The starting design was a 76-residue minibinder that laid two helices against a helical, largely hydrophobic face of its target, a DUF3703 domain-containing protein from Bdellovibrionota. Nothing here was measured: every structure and every effect on binding was computed.

Target sequence: MNSNKERVLKYYNQELEEAKAAYQVMAWEKCFFHLERAHILGQRFIIPHTVTHIRMFRVGLHRKDFKEIVGQLFRIVTGVIGSAIGVLPYGNTGGSNVNPFKRMELPEDFKKLLK

Starting binder sequence: SMLELLRSDLLILLPDIRKLIKFFKEENKKKGNSRTTDRVVKGLKFAFKRIQFQVKITEKLMEEEEEEEEEEEEEQ

Folding the sequences together gives this model.
């Protein structure tokens, strides 16, 4: 297993935990902020990418944001329809050494740039 | 671990989609049927079925992972 992939997924999971904490106290804007960061970190992995869209869908439901609800549901369905998650046991993007995380450092700079 | 996360999130989606289907069906009854609302209900029902199917696939993959882990531990 590539250690850079493990590092990025560690930060991805940290952003999901921050989003979960914000979700539990109904801080929808803070929750969505962390989900956007998780999306950036996980977008090259089919499962993390799909999970992020599911969580954004739920935030959209609470915000009663119909454009967000429809957009996220569309992304979820098209992502899981691709059958790569369920039929082919590929890793991330189908290559044996597809690791875009080699160039990703998960710096505090992301948090500064977004706020 | 990632399969468990996906399965859990997909399962949470299903009741939310069912609530949306109920909401739009009630709107059709109250205000007369509209083609737009009817298409939304059909789209939501399609999404519900596709997500149910993905849950089953994900559960199968999780079973395969667990069986492989047990076989490795038993070879001691």
């Amino acid at each position: 297993m590539n250690s850079n992939k493990e590092r990025v997924l560690k930060y991805y999971n940290q952003e999901l935990e921050e989003a979960k904490a914000a979700y539990q106290v109904m801080a929808w804007e803070k929750c969505f902020f962390h989900l956007e960061r998780a999306h950036i970190l996980g977008q090259r992995f089919i499962i993390p990418h799909t999970v992020t869209h599911i969580r954004m869908f739920r935030v959209g439901l609470h915000r009663k944001d119909f454009k967000e609800i429809v957009g996220q549901l569309f992304r979820i369905v098209t992502g899981v329809i691709g059958s790569a998650i369920g039929v082919l046991p590929y890793g991330n993007t189908g290559g044996s050494n597809v690791n875009p995380f080699k160039r990703m450092e998960l710096p505090e700079d992301f948090k500064k740039l977004l706020k | 671990s990632m399969l468990e996360l996906l399965r859990s999130d997909l399962l949470i989606l299903l009741p939310d989609i069912r609530k949306l289907i109920k909401f739009f069906k009630e709107e059709n009854k109250k205000k007369g049927n509209s083609r737009t609302t009817d298409r939304v209900v059909k789209g939501l029902k399609f999404a519900f079925k596709r997500i149910q199917f993905q849950v089953k696939i994900t559960e199968k993959l999780m079973e395969e992972e667990e069986e492989e882990e047990e076989e490795e531990e038993e070879e001691q």

The binder's first helix made most of the contacts. Its Met2, Leu5 and Leu6 covered the target patch formed by Ile47, Pro48, Thr50 and Val51. Further along, binder Asp9, Leu10 and Leu13 gathered around target Ile54, and binder Asp9 and Asp16 formed salt bridges with target Arg55 and Arg58, respectively. Binder Ile17, Leu20 and Phe24 continued the stripe over target Leu73, Phe57, Leu61 and Phe66, while the second helix lay against target Leu73, Val80 and Ile81. Each design below was made by mutating the parent, meaning the best binder up to that point.

The L44V variant was predicted to bind about as well as the starting design, which remained the parent. On the second helix, Leu44 had only grazed target Leu73, whereas valine settled against it. Small contact gains and a loss elsewhere left no clear advantage.

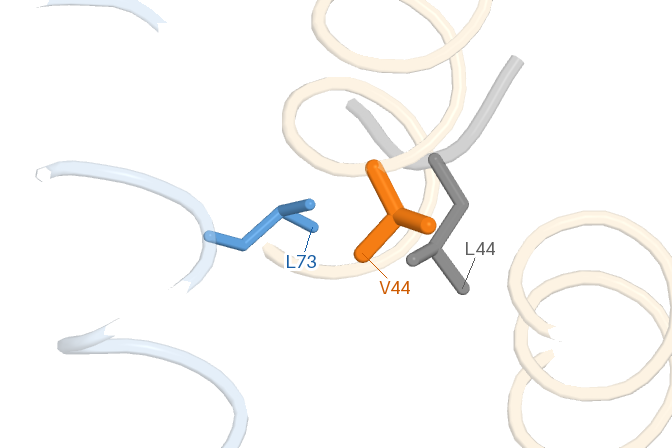
L44V beside target Leu73, with the old side chain in gray, the new one in orange and target residues in blue. Dashes in these pictures mark polar contacts in a single prediction; the discussion ignores those that don't recur across predictions.

According to the prediction, D9G/Q54F made the binder far worse at holding the target, and the pair was dropped. Binder Asp9 had lain against target Ile54 and paired with Arg55, and binder Gln54 had touched target Val80. The mutant could not be placed reliably. Glycine removes the charge and tends to loosen a helix, but this design could not separate that from the added ring.

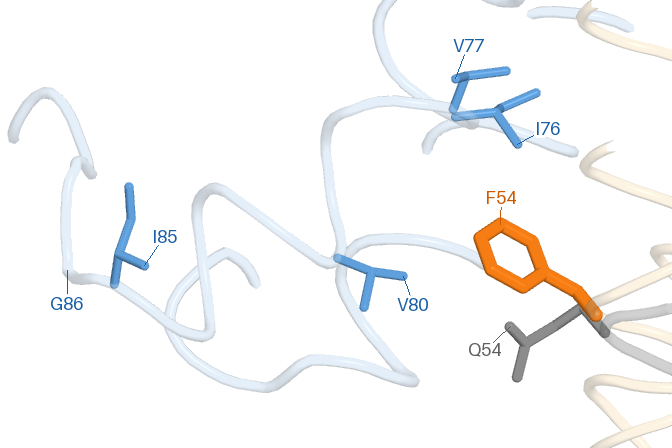
Q54F with target Ile76, Val77, Val80, Ile85 and Gly86.

The L44F variant was predicted to bind more strongly, and it became the parent. Where leucine had just reached target Leu73, phenylalanine packed against Phe66, Ile69 and Leu73. Binder Val40 also gained contact with target Phe66, and binder Arg50 with target Val77. The larger ring seemed to fill a hydrophobic hollow that leucine and valine had left partly empty.

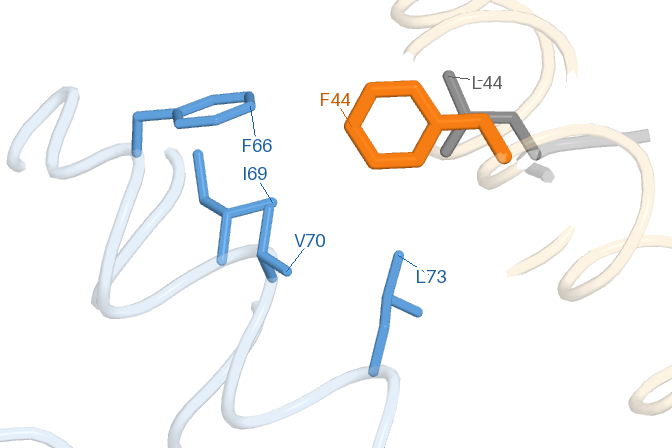
L44F with target Phe66, Ile69, Val70 and Leu73.

With I17F/F24A, the parent was predicted to remain by far the better binder. Ile17 had rested on target Leu73 and Phe24 on target Phe66, and the mutant had no dependable pose. Crowding at position 17 or lost coverage at 24 could each have been responsible.

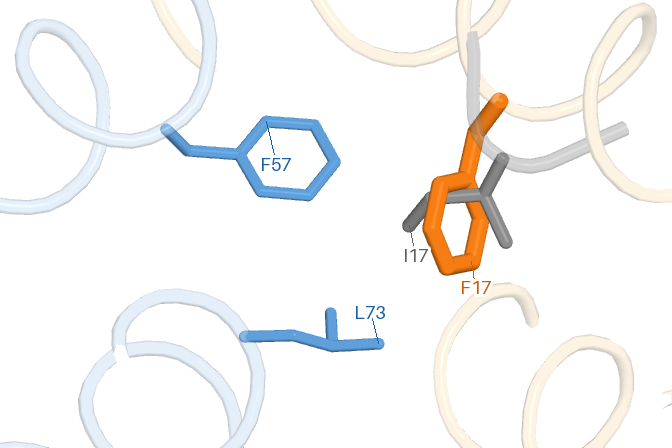
I17F with target Phe57 and Leu73.

The F44N variant was predicted to bind worse and was not kept. Asparagine gave up the ring's contacts with target Phe66 and Ile69 and only brushed Leu73. Binder Phe23 took over from Val40 in touching target Phe66, but this apparently did not make up for a short polar group in a greasy site.

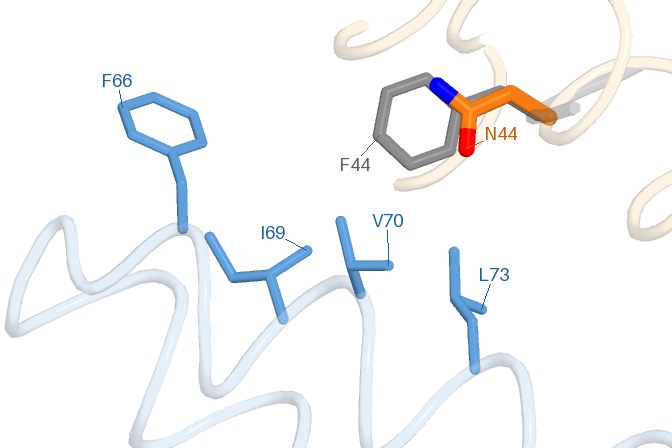
F44N with target Phe66, Ile69, Val70 and Leu73.

In the prediction, F44V/A47W left the binder much worse at holding the target, so the parent stood. Ala47 had lightly touched target Leu73 and Val77, and tryptophan spread across Val70, Leu73, Phe74 and Val77. Val44, however, made no lasting contact, and binder Val40 lost target Phe66. Bulk one turn along the helix did not replace Phe44, and may have propped the helix away.

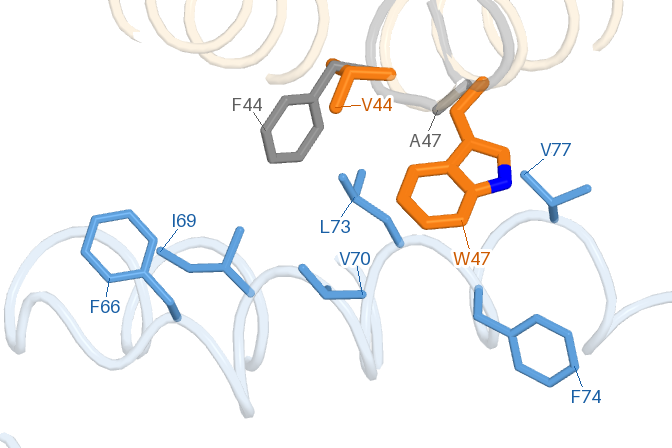
F44V/A47W with target Phe66, Ile69, Val70, Leu73, Phe74 and Val77.

The L10K variant was computed to bind far less strongly and was discarded. Leu10 had packed against target Ile54 in the middle of the hydrophobic stripe, and with lysine there no convincing complex emerged. The likely cost was burying a charge among nonpolar side chains.

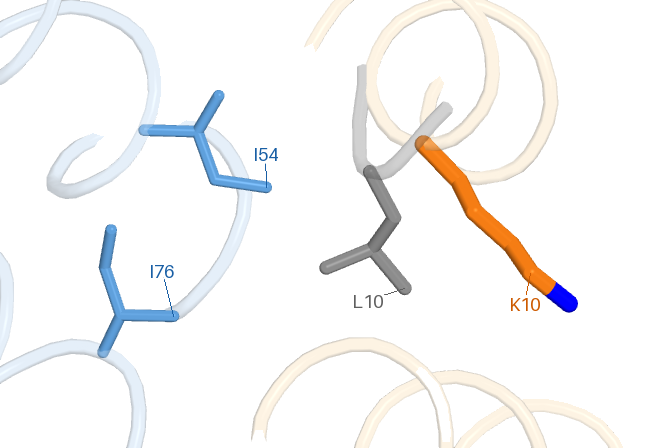
L10K with target Ile54 and Ile76.

Against F44S, the parent was expected to stay the better binder, and it was retained. Serine kept only a faint touch on target Leu73. The first helix's contacts changed too: Ile12 lost target Arg58, and Leu20 traded target Phe57 and Leu61 for Ile69. Like asparagine, serine seemed too small and polar for the hollow.

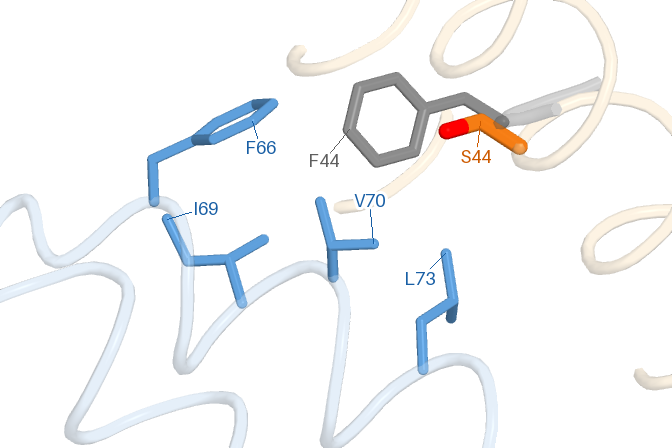
F44S with target Phe66, Ile69, Val70 and Leu73.

The L10I/D16S variant was modelled as a weaker binder and was set aside. Ile10 barely reached target Ile54, which leucine had packed against, and Ser16 touched target Phe57 where aspartate had touched Leu61. Branching near the backbone may have cost position 10 its reach, though the loss of an acid near target Arg58 could also have mattered.

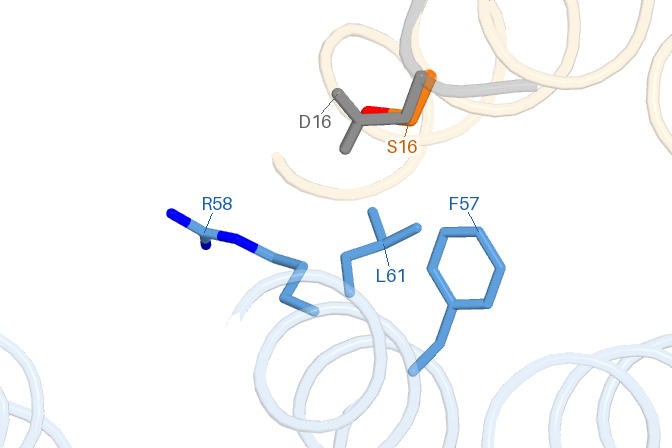
D16S with target Phe57, Arg58 and Leu61.

According to the prediction, L3F/L5K weakened the binder's hold, and neither mutation was carried forward. Position 3 still lay on target Ile47 and position 5 on target Val51, so the contacts did not explain the decline. Lysine may have been unwelcome near target Arg55.

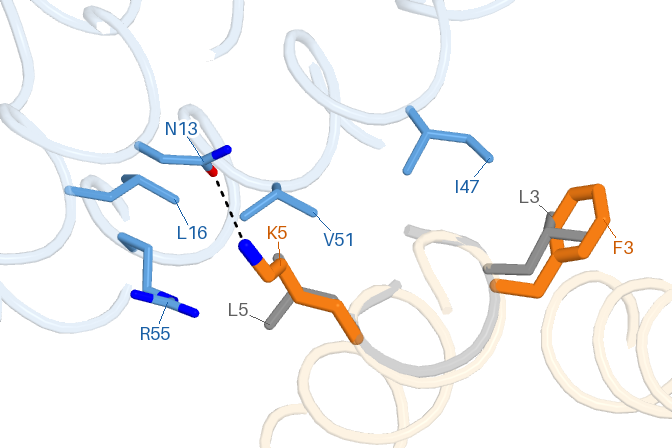
L3F/L5K with target Asn13, Leu16, Ile47, Val51 and Arg55.

The L10W/F44L variant was expected to bind less strongly, leaving the parent in place. Trp10 added target Thr50 and Ile76 to the existing Ile54 contact. Meanwhile Leu44 only skimmed target Leu73, and binder Phe24 and Val40 both lost target Phe66. Reverting position 44 could have accounted for the loss, so tryptophan's own effect remained unclear.

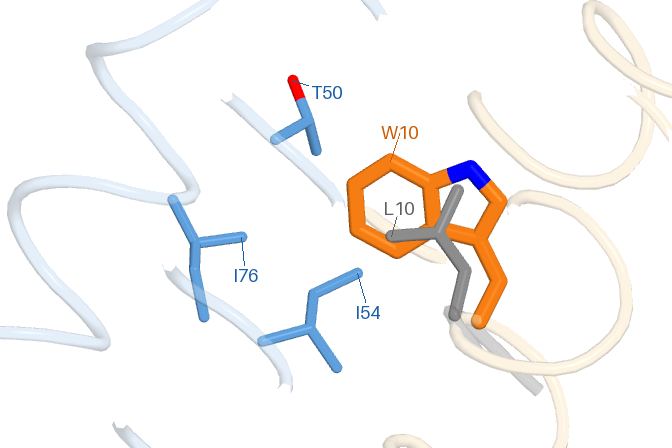
L10W with target Thr50, Ile54 and Ile76.

With I12T/V40I, the parent was predicted to be outperformed, and this design replaced it. Ile12 had packed against target Arg58, while threonine only lightly touched Arg58 and Ile54. Ile40 kept valine's contact with target Phe66, and binder Phe44 lost target Ile69. The contacts offered no clear explanation. A polar group beside the arginine or an extra carbon near Phe66 might have helped, but neither mutation was tried alone.

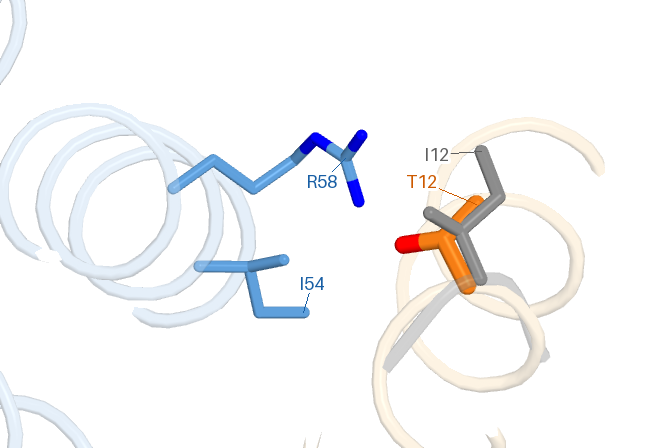
I12T with target Ile54 and Arg58.

The F46Q variant was predicted to bind about as well as the parent and was not adopted. Phe46 had only brushed target Val77, and glutamine made no persistent contact. This ring appeared to contribute little to the interface.

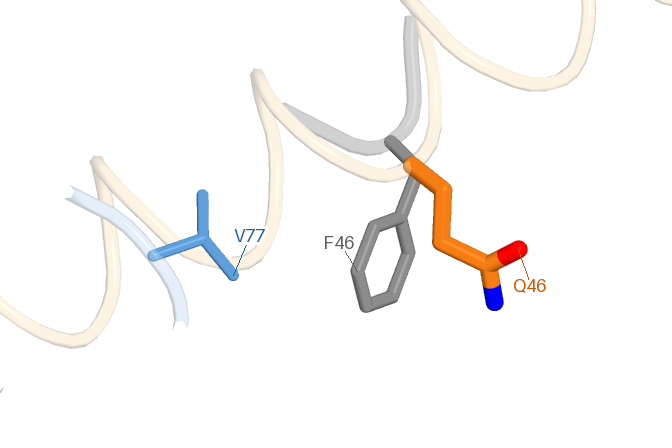
F46Q with target Val77.

According to the prediction, D9G made the binder far worse at holding the target, and it was rejected. Glycine lost the salt bridge and packing with target Arg55, retaining only a trace of contact with Ile54. Charge pairing, packing and helix stability may all have suffered. The result suggested that D9G could have been enough to sink the earlier D9G/Q54F design.

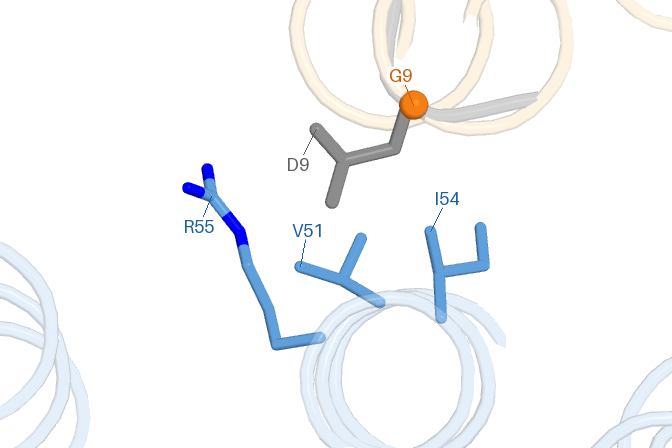
D9G with target Val51, Ile54 and Arg55.

The F44Y variant was predicted to bind less strongly, so phenylalanine stayed. Tyrosine held on to target Leu73 but lost Phe66, as did binder Ile40. An aromatic ring was evidently not enough, perhaps because the hydroxyl found neither room nor a partner in this nonpolar site.

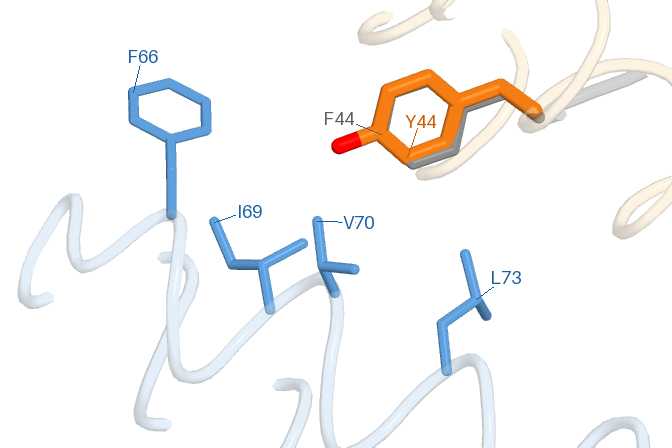
F44Y with target Phe66, Ile69, Val70 and Leu73.

With L10I/L20Y, the parent was expected to remain much the better binder, and it was kept. Ile10 again made only marginal contact with target Ile54. Tyr20 preserved leucine's contact with target Leu61 but exchanged Phe57 for Phe66 and Ile69. The drop was larger than with L10I/D16S, hinting that tyrosine fitted poorly, although the two designs had different parents.

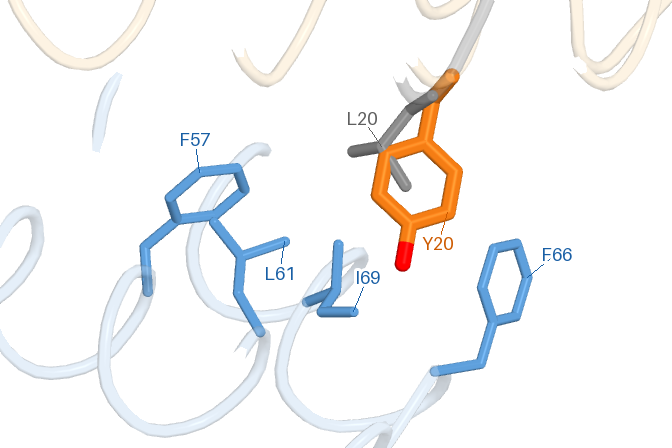
L20Y with target Phe57, Leu61, Phe66 and Ile69.

The D16Y/E27L variant was computed to bind worse and went no further. Tyr16 lay on target Phe57 and Leu61 as aspartate had, while binder Leu20 lost target Leu61. Position 27 made no regular contact before or after. The ring may have displaced its neighbor, and removing two acids may have reduced attraction to this arginine-bearing face.

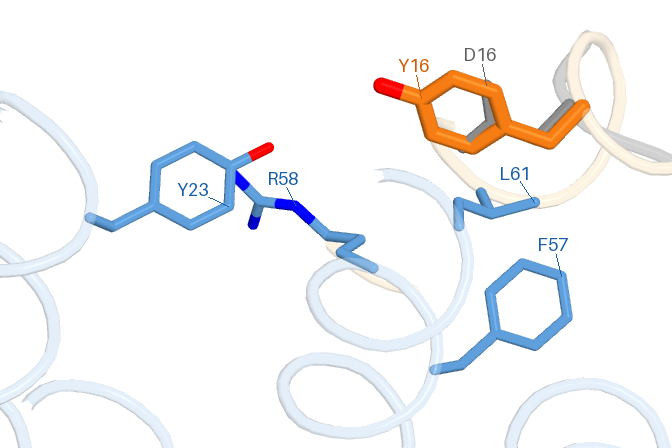
D16Y with target Tyr23, Phe57, Arg58 and Leu61.

In the prediction, L3V/L13M made the binder better at holding the target, and it became the parent. Val3 touched target Ile47 more lightly than leucine had, and Met13 kept the same target partners, Ile54, Phe57 and Ile76. Flexible, unbranched methionine may have fitted among them more comfortably, but the contacts did not reveal the cause, and the gain belonged to the pair.

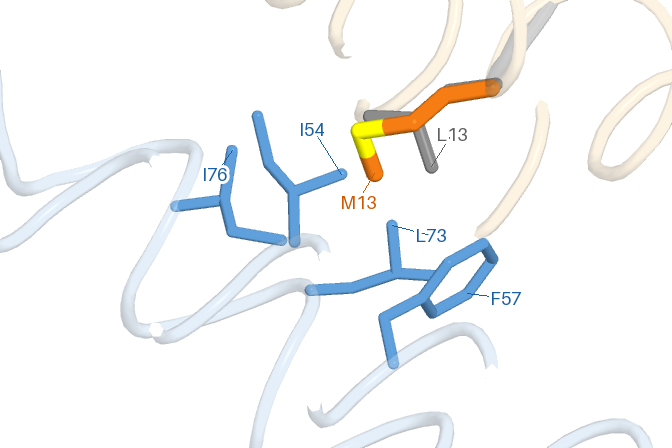
L13M with target Ile54, Phe57, Leu73 and Ile76, with the old binder laid onto the new pose.

The L5V/R50Q variant was expected to bind about as strongly as the parent, which was retained. Val5 still met target Val51, Gln50 still met target Val77, and binder Met2 gained contact with target Val51. The shorter side chains seemed sufficient for these contacts.

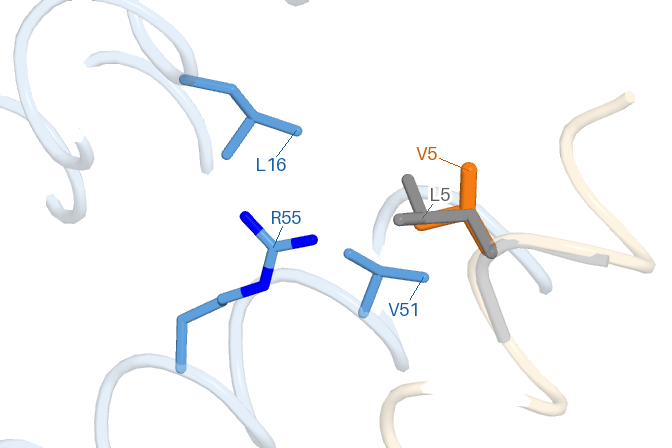
L5V with target Leu16, Val51 and Arg55.

The best design overall carried L3V/I12T/L13M/V40I/L44F and was predicted to bind far better than the starting design.

Final binder sequence: SMVELLRSDLLTMLPDIRKLIKFFKEENKKKGNSRTTDRIVKGFKFAFKRIQFQVKITEKLMEEEEEEEEEEEEEQ

Its interface was modelled with confidence. Binder Asp9 formed salt bridges with both target Arg55 and Arg58, binder Thr12 hydrogen-bonded to target Arg58, and binder Gln54 hydrogen-bonded to the backbone of target Ile76.

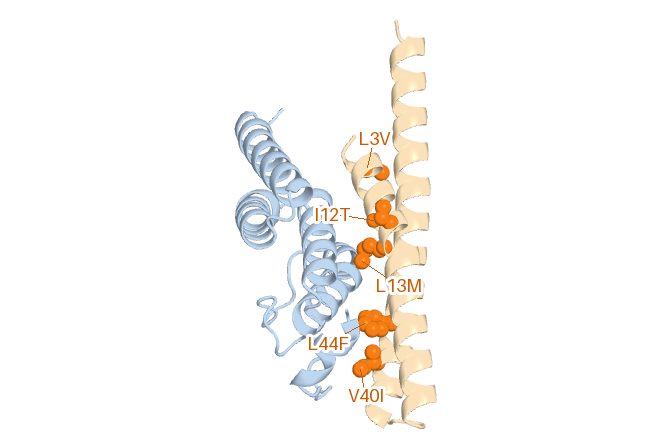
The final complex, with the target in pale blue, the binder in pale orange and side chains that differ from the start as orange spheres.

Overall, the predictions favored a hydrophobic stripe with well-placed polar partners for the target's arginines. The clearest preferences in the binder were aspartate at 9 by target Arg55, nonpolar leucine at 10 on target Ile54, and phenylalanine at 44 against target Phe66 and Leu73. Met2, Leu6, Leu20 and Phe24 continued the binder's stripe, though none was varied alone. Thr12 with Ile40, and Val3 with Met13, were favored as pairs, while position 46 tolerated glutamine and positions 5 and 50 together tolerated shorter side chains.

The predictions argued against glycine at 9, lysine at 10, and anything smaller or more polar than phenylalanine at 44. Designs that added large rings at 3, 10, 16, 17, 20, 47 or 54 also fared worse, always alongside another mutation. Touching more target residues was not enough in itself, and the predictions favored added bulk only in the hollow beside target Phe66 and Leu73.